Target, a phosphoesterase from Actinomycetes: MACQWKFGYQDADGVEVWNGPWTYDDESAVDTWDAGLAAALREGRDWLPALGNSDAHSAPQVVGAPHNVVLADDLSRTAILAGLRAGRTWLAESASVQLEFTATGHGRRAGIGERLTVPADAPVDVTLTVAGVPNGTVRLITDEGQLHQESLPADGSGTVVWRTTASLAAYVRAEVRHPRPDGTPGKGNAMGPDLPWGPMAALTNPIVLHAS

Starting design, a 73-residue minibinder: DSIKSEEELEDLAEALIEIIASMFGSYNATIEIRVPGSDESVTFSVSRDEGPPKDDDSLELLYQIKIKRNDSS

Structure prediction before any mutation:
């Protein structure tokens, strides 16, 4: 079940999709959030960013796993709040996971939570650089669902480039998944769906692709 | 380079307590702040202590804040 977060008491500012160690509840929360995201962005409406929280209270919980990475214009309260409200955030399993995610096209560039405005059929290169996820799986997800999947090498570092257009995708977001824990196909967790990949290592908010 | 002193980071952390607490609906949260073009990041970890009961307005006194500078070199 996804929880909504508010800055103050009046408005929802985000959706918690990842609480503590990754489980089936988080899979379900992401699915719910993703559906709302796709609907909003197809219609050009405001959307709610995904957020994460370790919810660490005692051992064996680990503080900061997961945590939010906020891209802020400077190290100030105002810029940090602006980054959070704009969804310039991604969720990291731990400090070991590093990620850069951008879209470029028509001489322009946008990052997480930002908007790339280009002609509808102009080529857009979506680039994800990842470190810290040995043998991971990159998923690139749009309003039409997952349109690209790519494996990371054994050292856990790689760059994925995928080409699209603003007419084909209203947005793109990235997930980086660990390999399945026991190496067998179809096992997620004990209570969750049978997925071809393991737990989440990183999840980004979208880069919005807007046709001019 | 936008290097902040430890005192400036502590002031920033205190200014962020309300935002962090409201964002997560809990008292144990971590955020990492990255500034584009910088090789460094700063991580704020906020946790609530189980202190003696006080009125509702004294929740700020119950927070612990850890600040970590991260170097990506």
């Amino acid at each position: 079940m996804a929880c909504q977060w508010k800055f103050g008491y009046q408005d929802a500012d985000g959706v918690e999709v990842w609480n503590g160690p990754w489980t089936y509840d988080d899979e379900s929360a992401v699915d719910t959030w993703d559906a709302g995201l796709a609907a909003a962005l197809r219609e050009g409406r405001d959307w709610l960013p995904a957020l994460g929280n370790s919810d660490a209270h005692s051992a064996p919980q680990v503080v900061g796993a997961p945590h939010n990475v906020v891209l802020a214009d400077d190290l100030s309260r105002t810029a940090i709040l602006a980054g959070l409200r704009a969804g310039r955030t991604w969720l990291a399993e731990s400090a070991s996971v590093q990620l850069e995610f951008t879209a470029t096209g028509h001489g322009r560039r946008a990052g997480i939570g930002e908007r790339l405005t280009v002609p509808a059929d102009a080529p857009v290169d979506v680039t994800l650089t990842v470190a810290g996820v040995p043998n991971g799986t990159v998923r690139l997800i749009t309003d039409e669902g997952q349109l690209h999947q790519e494996s990371l090498p054994a050292d856990g570092s790689g760059t994925v480039v995928w080409r699209t257009t603003a007419s084909l995708a209203a947005y793109v977001r990235a997930e980086v998944r660990h390999p399945r824990p026991d190496g067998t196909p179809g096992k997620g967790n004990a209570m969750g769906p049978d997925l071809p990949w393991g737990p989440m290592a990183a999840l980004t908010n979208p880069i919005v692709l807007h046709a001019s | 380079d936008s290097i902040k002193s430890e005192e400036e980071l502590e002031d920033l952390a205190e200014a962020l307590i309300e935002i962090i607490a409201s964002m997560f609906g809990s008292y144990n949260a971590t955020i990492e702040i990255r500034v584009p073009g910088s090789d460094e990041s700063v991580t704020f970890s906020v946790s609530r202590d189980e202190g003696p009961p006080k009125d509702d307005d004294s929740l700020e006194l119950l927070y612990q804040i850890k600040i970590k500078r991260n170097d990506s070199s």

The site combined a target strand running from His67 to Ala72, a loop from Leu51 to His57, and a largely hydrophobic patch formed by Leu75 and the helical Ile80, Leu81 and Leu84. The binder's first strand paired with the target strand through backbone hydrogen bonds, its first helix lay against the patch and Arg77, and the turn between them met the loop. All effects on binding were inferred from computed models of the complex, so neither structures nor outcomes were measured.

## Variant 1

M23T/F24L/E32L altered the starting design, the first baseline. Binder Met23 had rested on target Leu51 and Leu84, Phe24 on Gly52 and Asn68, and Glu32 had hydrogen-bonded to His67. With these changes in place, predicted binding was weaker than for the baseline.

Binder Leu32 kept the strand pairing and lay against target His67 and Val69, but Thr23 met Trp5 instead of the leucines, and Leu24 found no lasting partner. The smaller residues at the helix end probably left hydrophobic surface uncovered.

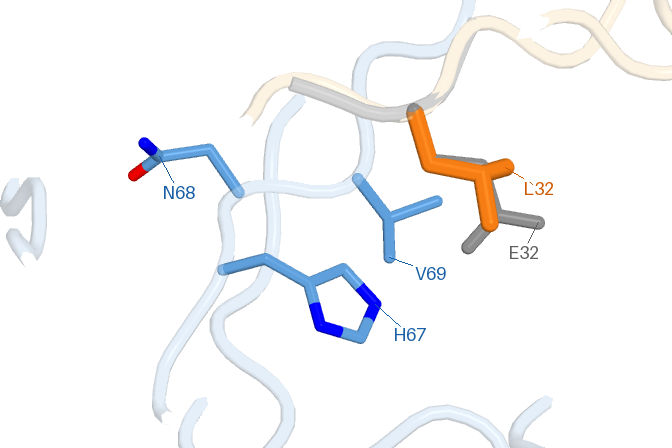
E32L beside target His67, Asn68 and Val69, with the old side chain gray, the new one orange and target residues blue. In every panel, a dashed line is a polar contact in that particular model; the discussion ignores those that don't recur across predictions.

## Variant 2

K4Y/I33F/R34Y replaced binder Lys4, which held target Leu75, Ile33, which sat among Val70, Leu75 and Ile80, and Arg34, which paired with the target strand and hydrogen-bonded to Gln98. The changes greatly weakened predicted binding.

The binder could no longer be placed reliably. Two adjacent aromatic rings may have crowded the paired strands.

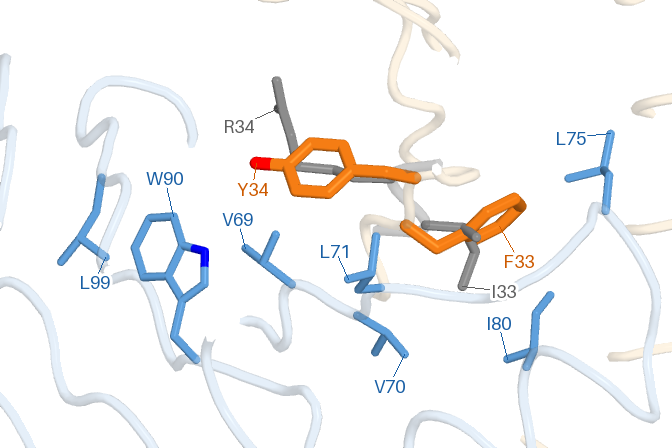
R34Y and I33F with target Val69, Val70, Leu71, Leu75 and Ile80.

## Variant 3

S22V/S26A/I33P changed binder Ser22, which had no regular partner, Ser26, which hydrogen-bonded to target Asn53, and Ile33 at the hydrophobic patch. Carrying all three, the binder was expected to fall far short of the baseline.

Again the model gave no trustworthy placement. Proline lacks an amide hydrogen and restricts the backbone, so it plausibly distorted the binding strand.

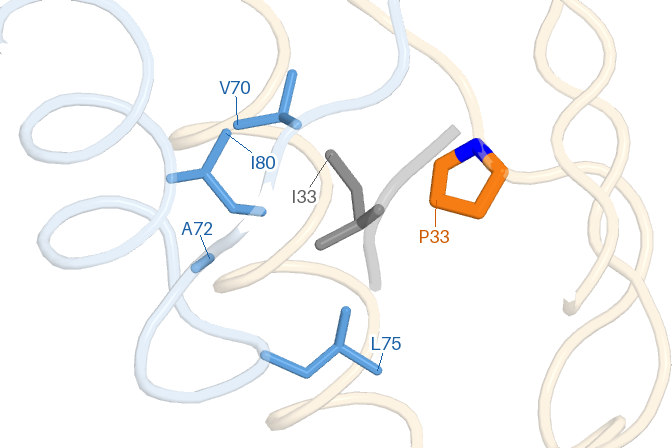
I33P, overlaid on the earlier design's pose, with target Val70, Ala72, Leu75 and Ile80.

## Variant 4

In I3L/A29T/R34V, binder Ile3 had been free of the target, Ala29 had grazed target Asn53, and Arg34 had touched Val69 and Gln98. Modelled binding was stronger than for the baseline, and this variant took its place.

Binder Leu3 reached target Leu75, and Thr29 hydrogen-bonded to Asn53, while Ser26 lost its own bond there. Val34 kept the backbone bonds to target Val70 and Ala72 and leaned on Leu71. Threonine and valine are both β-branched and favor strands, so they may also have steadied the binding edge. Any of the three could have contributed.

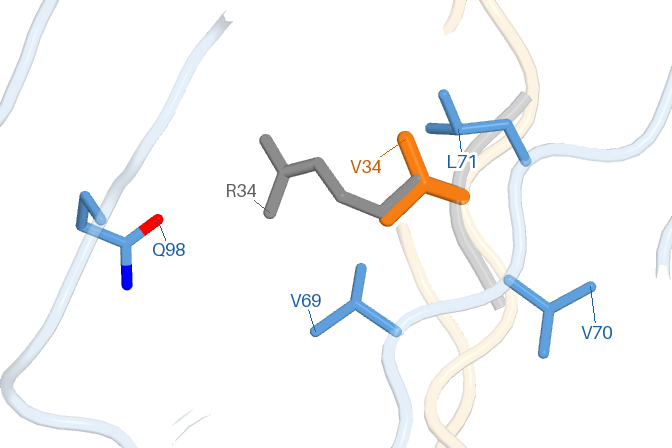
R34V with target Val69, Val70, Leu71 and Gln98.

## Variant 5

K4V/I17K/V34S replaced binder Lys4, on target Leu75, Ile17, which had no target contact, and Val34, on Leu71. The set sharply weakened predicted binding.

Binder Val4 only brushed target Leu75 and lost the hydrogen bond to its backbone. Ser34 preserved the pairing but left target Leu71, suggesting that backbone bonds alone were insufficient. Lys17 made no contact, though it might have disturbed the binder's own packing.

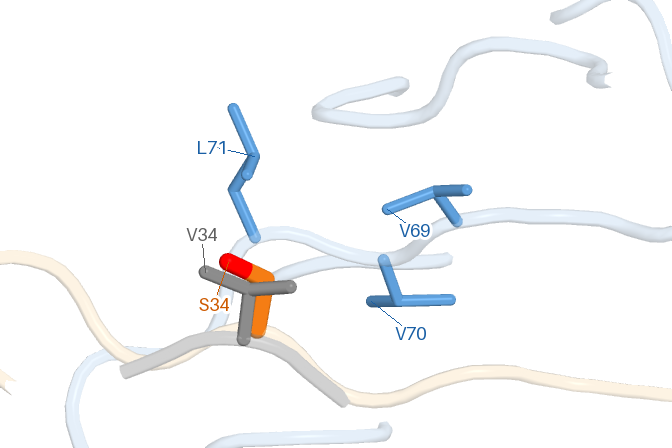
V34S with target Val69, Val70 and Leu71.

## Variant 6

S22L/I31S/I33M changed binder Ser22, now skimming target Gly8, Gln10 and Asp11, Ile31, against Asn68, and Ile33, against Val70, Leu75 and Ile80. With these included, the binder was predicted to underperform the baseline badly.

No dependable complex emerged. Removing two β-branched hydrophobic residues from one face of the strand probably undermined both its shape and its packing.

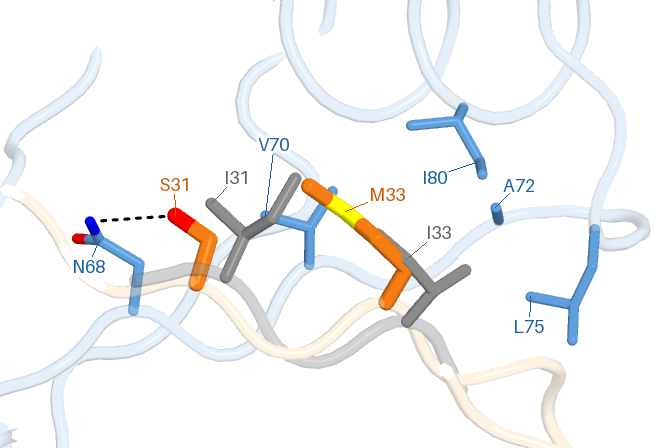
I33M and I31S with target Asn68, Val70, Ala72, Leu75 and Ile80.

## Variant 7

L12N/E60Q/L62H touched one interface residue, binder Leu12, which spanned target Leu75, Ser76, Arg77 and Ile80. Binder Glu60 and Leu62 had no persistent contacts. Computed binding was much weaker than for the baseline.

None of the new residues engaged the target, and binder Leu16 also came off target Ile80. A polar asparagine seemed ill suited to this hydrophobic patch, although His62 could have affected the fold.

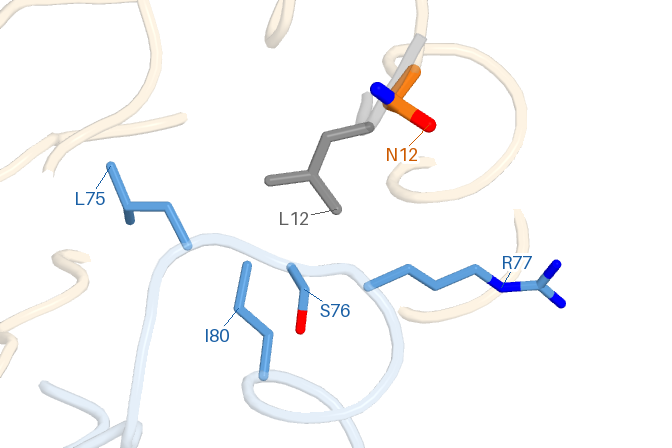
L12N with target Leu75, Ser76, Arg77 and Ile80.

## Variant 8

L3V/M23F/I33V altered binder Leu3, on target Leu75, Met23, on Asp13, Leu51 and Leu84, and Ile33 in the strand. The combination had little effect on predicted binding, and the baseline stayed.

Binder Phe23 kept methionine's partners and added target Arg85. Val3 lost its contact, while Val33 held target Leu75 and Ile80 but not Val70. Either these hydrophobic swaps were each tolerated, or a gain offset the losses.

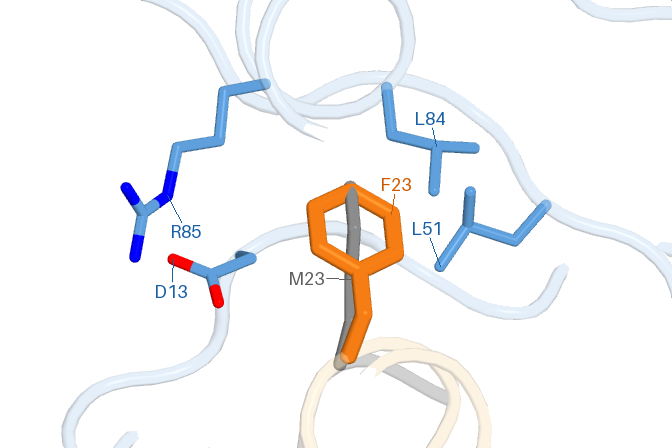
M23F with target Asp13, Leu51, Leu84 and Arg85.

## Variant 9

A15L/Y27R/E32R replaced binder Ala15, at the fringe of target Arg77, Tyr27, against His57, and Glu32, hydrogen-bonded to His67. The binder was expected to trail the baseline with these changes.

Binder Arg32 kept that bond and added others to the backbone of target Ser94 and Val97, while Leu15 remained marginal. Arg27 left target His57, and binder Ser26 and Asn28 also lost loop contacts. Loosening at the loop apparently outweighed the new bonds.

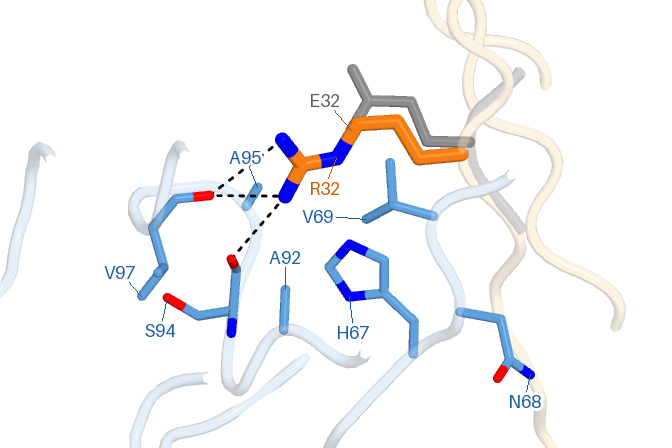
E32R with target His67, Asn68, Val69, Ser94 and Val97.

## Variant 10

N28I/I31Y/Y63F changed binder Asn28, which hydrogen-bonded to target Ser54 and touched Asp55, Ala56 and Val63, along with Ile31, on Asn68, and the noncontacting Tyr63. Predicted binding was far weaker than for the baseline.

Binder Ile28 bonded to target Ser54 through backbone only, and Tyr31 extended to Val70 and Leu84. The binder moved, its Leu12 and Ile19 losing helix contacts with the target. The larger ring may have wedged the helix away, and isoleucine offered the loop no polar group.

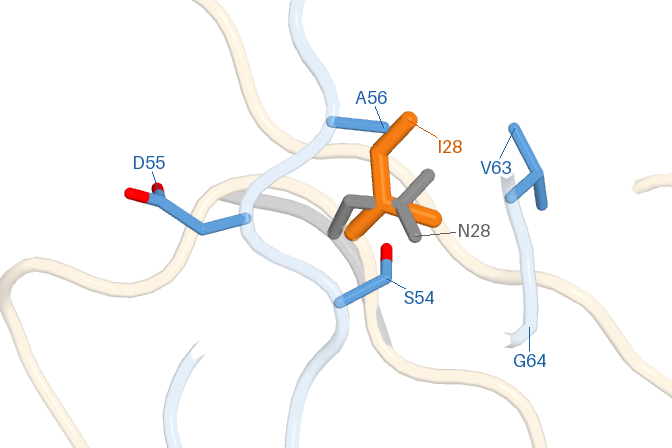
N28I with target Ser54, Asp55, Ala56 and Val63.

## Variant 11

In Y27F/V34T/L61N, binder Tyr27 had lain on target His57, Val34 on Leu71, and Leu61 had just reached Phe7. These changes left modelled binding about the same and were not carried forward.

Binder Phe27 stayed on target His57 and gained a backbone bond to Asp55, so the tyrosine hydroxyl seemed dispensable. Thr34 kept the pairing and hydrogen-bonded to the backbone of target Val70, its valine-like shape probably suiting the strand. Asn61 made no contact.

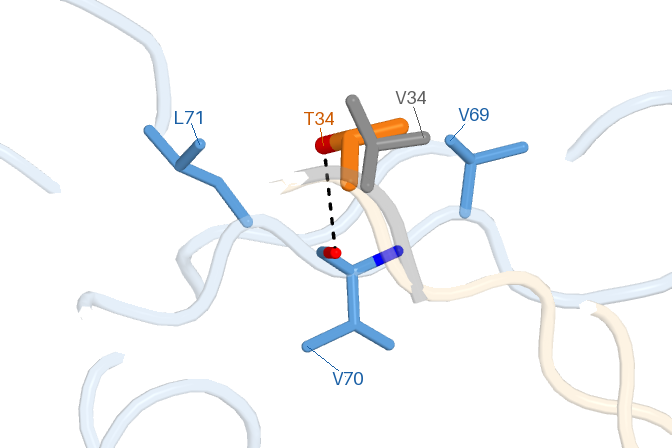
V34T with target Val69, Val70 and Leu71.

## Variant 12

I19W/F24L/N28W replaced binder Ile19, on target Arg77 and Leu81, Phe24, on Leu51 and Asn68, and Asn28 at the loop. With them, the binder was predicted to fall well below the baseline.

Binder Trp19 lay on target Leu81, Leu84 and Arg85, Leu24 retained only Leu51, and Trp28 met Ala56 and His57 without bonding to Ser54. The binder shifted, and its Thr29 and Thr30 lost hydrogen bonds to the target. The tryptophans were probably too bulky for the original fit.

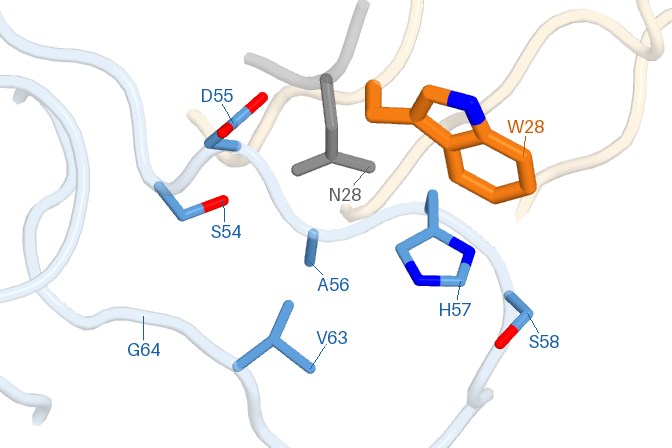
N28W with target Ser54, Asp55, Ala56, His57 and Val63.

## Variant 13

L3V/E14L/Y27W changed binder Leu3, on target Leu75, the noncontacting Glu14, and Tyr27, on His57. Computed binding was weaker than for the baseline.

Neither Val3 nor Leu14 of the binder engaged the target. Trp27 covered target Ala56 and His57, but binder Asn28 and Thr29 lost their bonds to target Ser54 and Asn53. Since L3V had already appeared in a neutral variant, the larger ring disturbing its neighbors was a plausible cause.

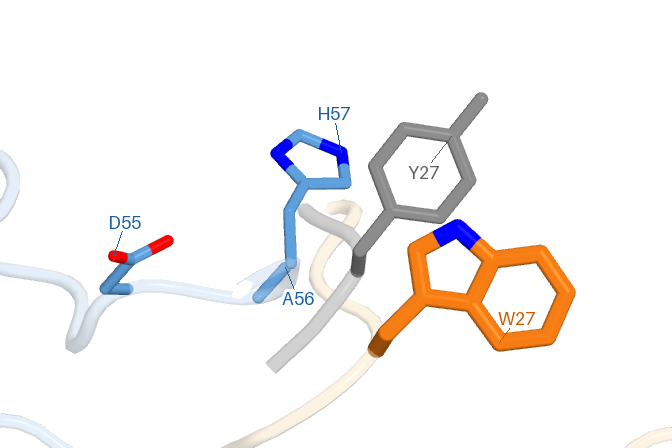
Y27W with target Asp55, Ala56 and His57.

## Variant 14

I19Y/E60W/Y63L altered binder Ile19, against target Arg77 and Leu81, and two residues without stable contacts, Glu60 and Tyr63. The changes weakened predicted binding by a wide margin.

Binder Tyr19 hydrogen-bonded to target Asp13 and, like the earlier tryptophan, left Arg77 for Leu84 and Arg85. The binder was displaced and lost loop contacts, again suggesting too little room for a large ring. Binder Trp60 stayed clear, and Leu63 only grazed target Met1.

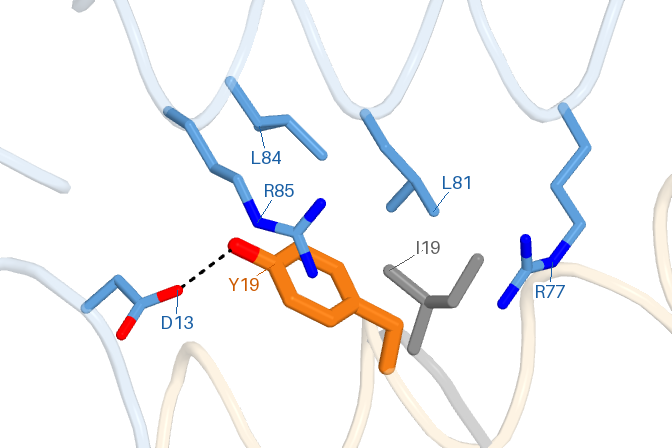
I19Y with target Asp13, Arg77, Leu81, Leu84 and Arg85.

## Variant 15

Y27E/N28Q/E32L replaced binder Tyr27, on target His57, Asn28, bonded to Ser54, and Glu32, bonded to His67. Carrying these, the binder was expected to outbind the baseline, and it became the new baseline.

Binder Glu27 hydrogen-bonded to target His57 and, through its backbone, to Asp55, despite the nearby like charge. Gln28 kept the bond to target Ser54 and added a backbone bond with Asp55. Leu32 retained the pairing and lay on target Val69. The richer polar network at the loop was the likeliest benefit. E32L had also appeared in variant 1, whose predicted loss now pointed more toward positions 23 and 24.

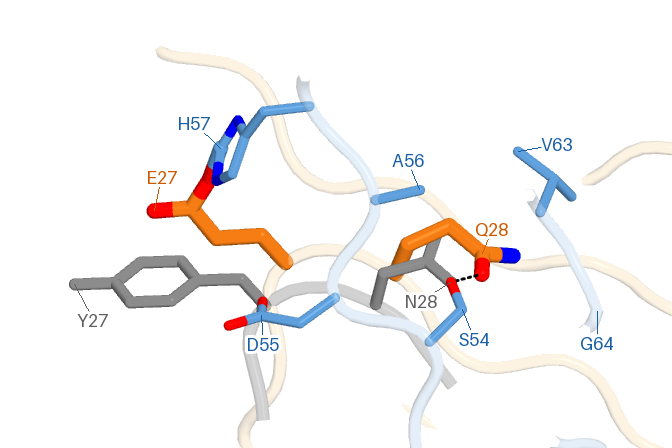
N28Q and Y27E with target Ser54, Asp55, Ala56, His57 and Val63.

## Variant 16

M23T/G25S/T30V changed binder Met23, on target Leu84, Gly25, barely reaching Gln4, and Thr30, which touched Gly64 and His67 and paired with Asn68. Modelled binding was far weaker than for the baseline.

Binder Val30 preserved threonine's contacts, but Thr23 left target Leu84 for Gly14, and Ser25 touched nothing consistently. The pose changed, with binder Leu12, Leu16 and Ile19 each losing a partner. Shortening residue 23 may have unseated the helix, and the turn may have needed glycine's flexibility.

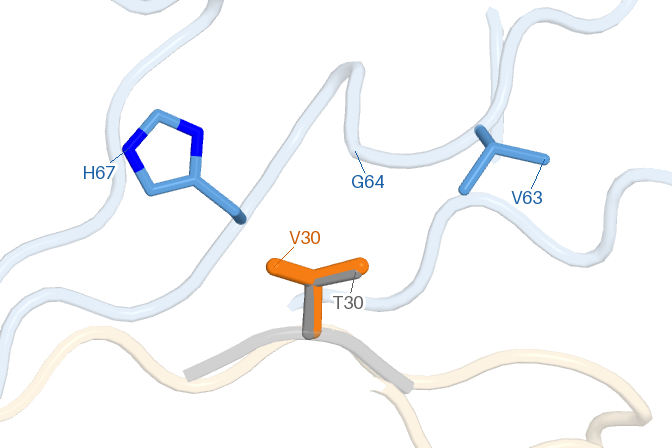
T30V with target Val63, Gly64 and His67.

## Variant 17

In M23T/I31F/S38E, binder Met23 had covered target Leu84, Ile31 had met Asn68 and Val70, and Ser38 had no contact. The set reduced predicted binding.

Binder Thr23 only brushed target Trp5, Phe31 traded Val70 for Leu84, and Glu38 stayed free. Binder Lys4 and Leu12 both released target Leu75. The ring perhaps filled some of the space methionine vacated without seating the helix as well.

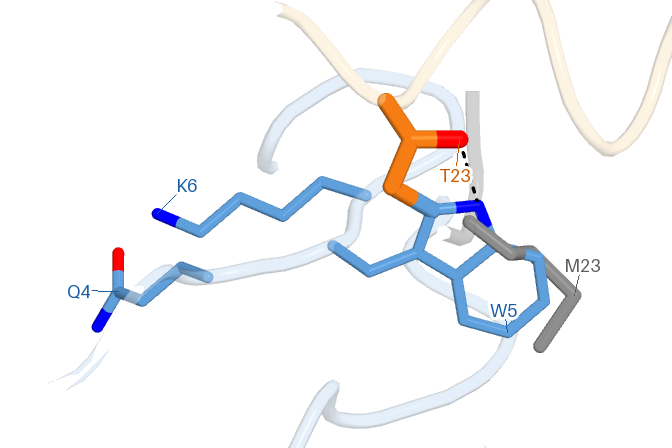
M23T with target Gln4, Trp5 and Lys6, the old binder overlaid on the new pose.

## Variant 18

F24I/S38E/E40D replaced binder Phe24, which bridged target Leu51, Asn53, Asn68 and Leu84, and the noncontacting Ser38 and Glu40. With these included, the binder was predicted to lag far behind the baseline.

Binder Ile24 lost all of the ring's partners, Glu38 remained free, and Asp40 scarcely reached target Leu75. The binder slid, taking its Lys4 and Leu12 off that leucine. Like leucine before it, isoleucine seemed unable to fill the ring's space.

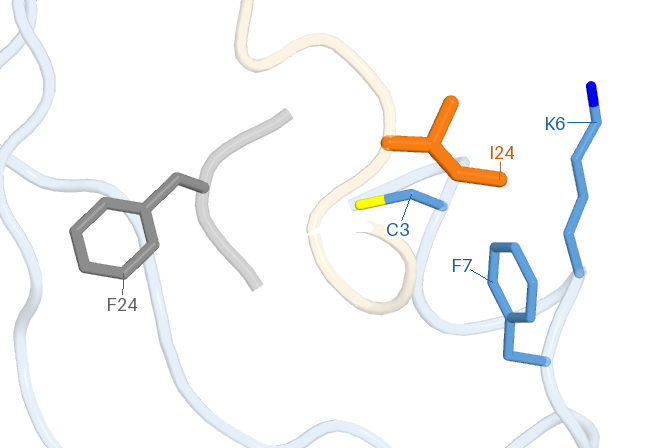
F24I with target Cys3, Lys6 and Phe7, the old binder overlaid on the new pose.

## The final design

Variant 15 was the best overall, combining I3L/A29T/R34V with Y27E/N28Q/E32L. Its interface was modelled with confidence, and its predicted binding was far stronger than at the start.

Final sequence: DSLKSEEELEDLAEALIEIIASMFGSEQTTILIVVPGSDESVTFSVSRDEGPPKDDDSLELLYQIKIKRNDSS

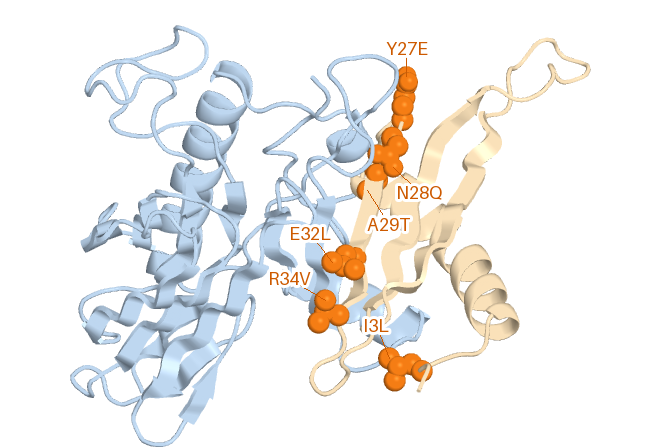
The final complex, with the target pale blue, the binder pale orange and side chains that differ from the start as orange spheres.

## What this target wants

Changes always came in threes, so preferences at single positions remained inferences. The predictions favored an intact binder strand paired with target Asn68, Val70 and Ala72, built largely from β-branched residues: Thr29, Thr30, Ile31, isoleucine or valine at 33, and valine or threonine at 34. Leucine was acceptable at 32. They argued against serine or aromatic rings at 31 and 34, and against phenylalanine, methionine or proline at 33.

Over target Leu75, Ile80, Leu81 and Leu84, the predictions favored close hydrophobic packing from binder Leu12, Leu16 and Ile19, with methionine or phenylalanine at 23, phenylalanine at 24, and Lys4 holding Leu75. A polar residue at 12, large rings at 19, threonine at 23 and aliphatic replacements at 24 all accompanied predicted losses.

At the target loop from Asn53 to His57, they favored modestly sized hydrogen-bonding residues, especially binder Glu27, Gln28 and Thr29. Tyrosine and phenylalanine were tolerated at 27, whereas arginine or tryptophan there, and isoleucine or tryptophan at 28, looked best avoided. Extra contacts from a larger side chain did not improve predicted binding when they came with a displaced helix or a loosened grip on the loop.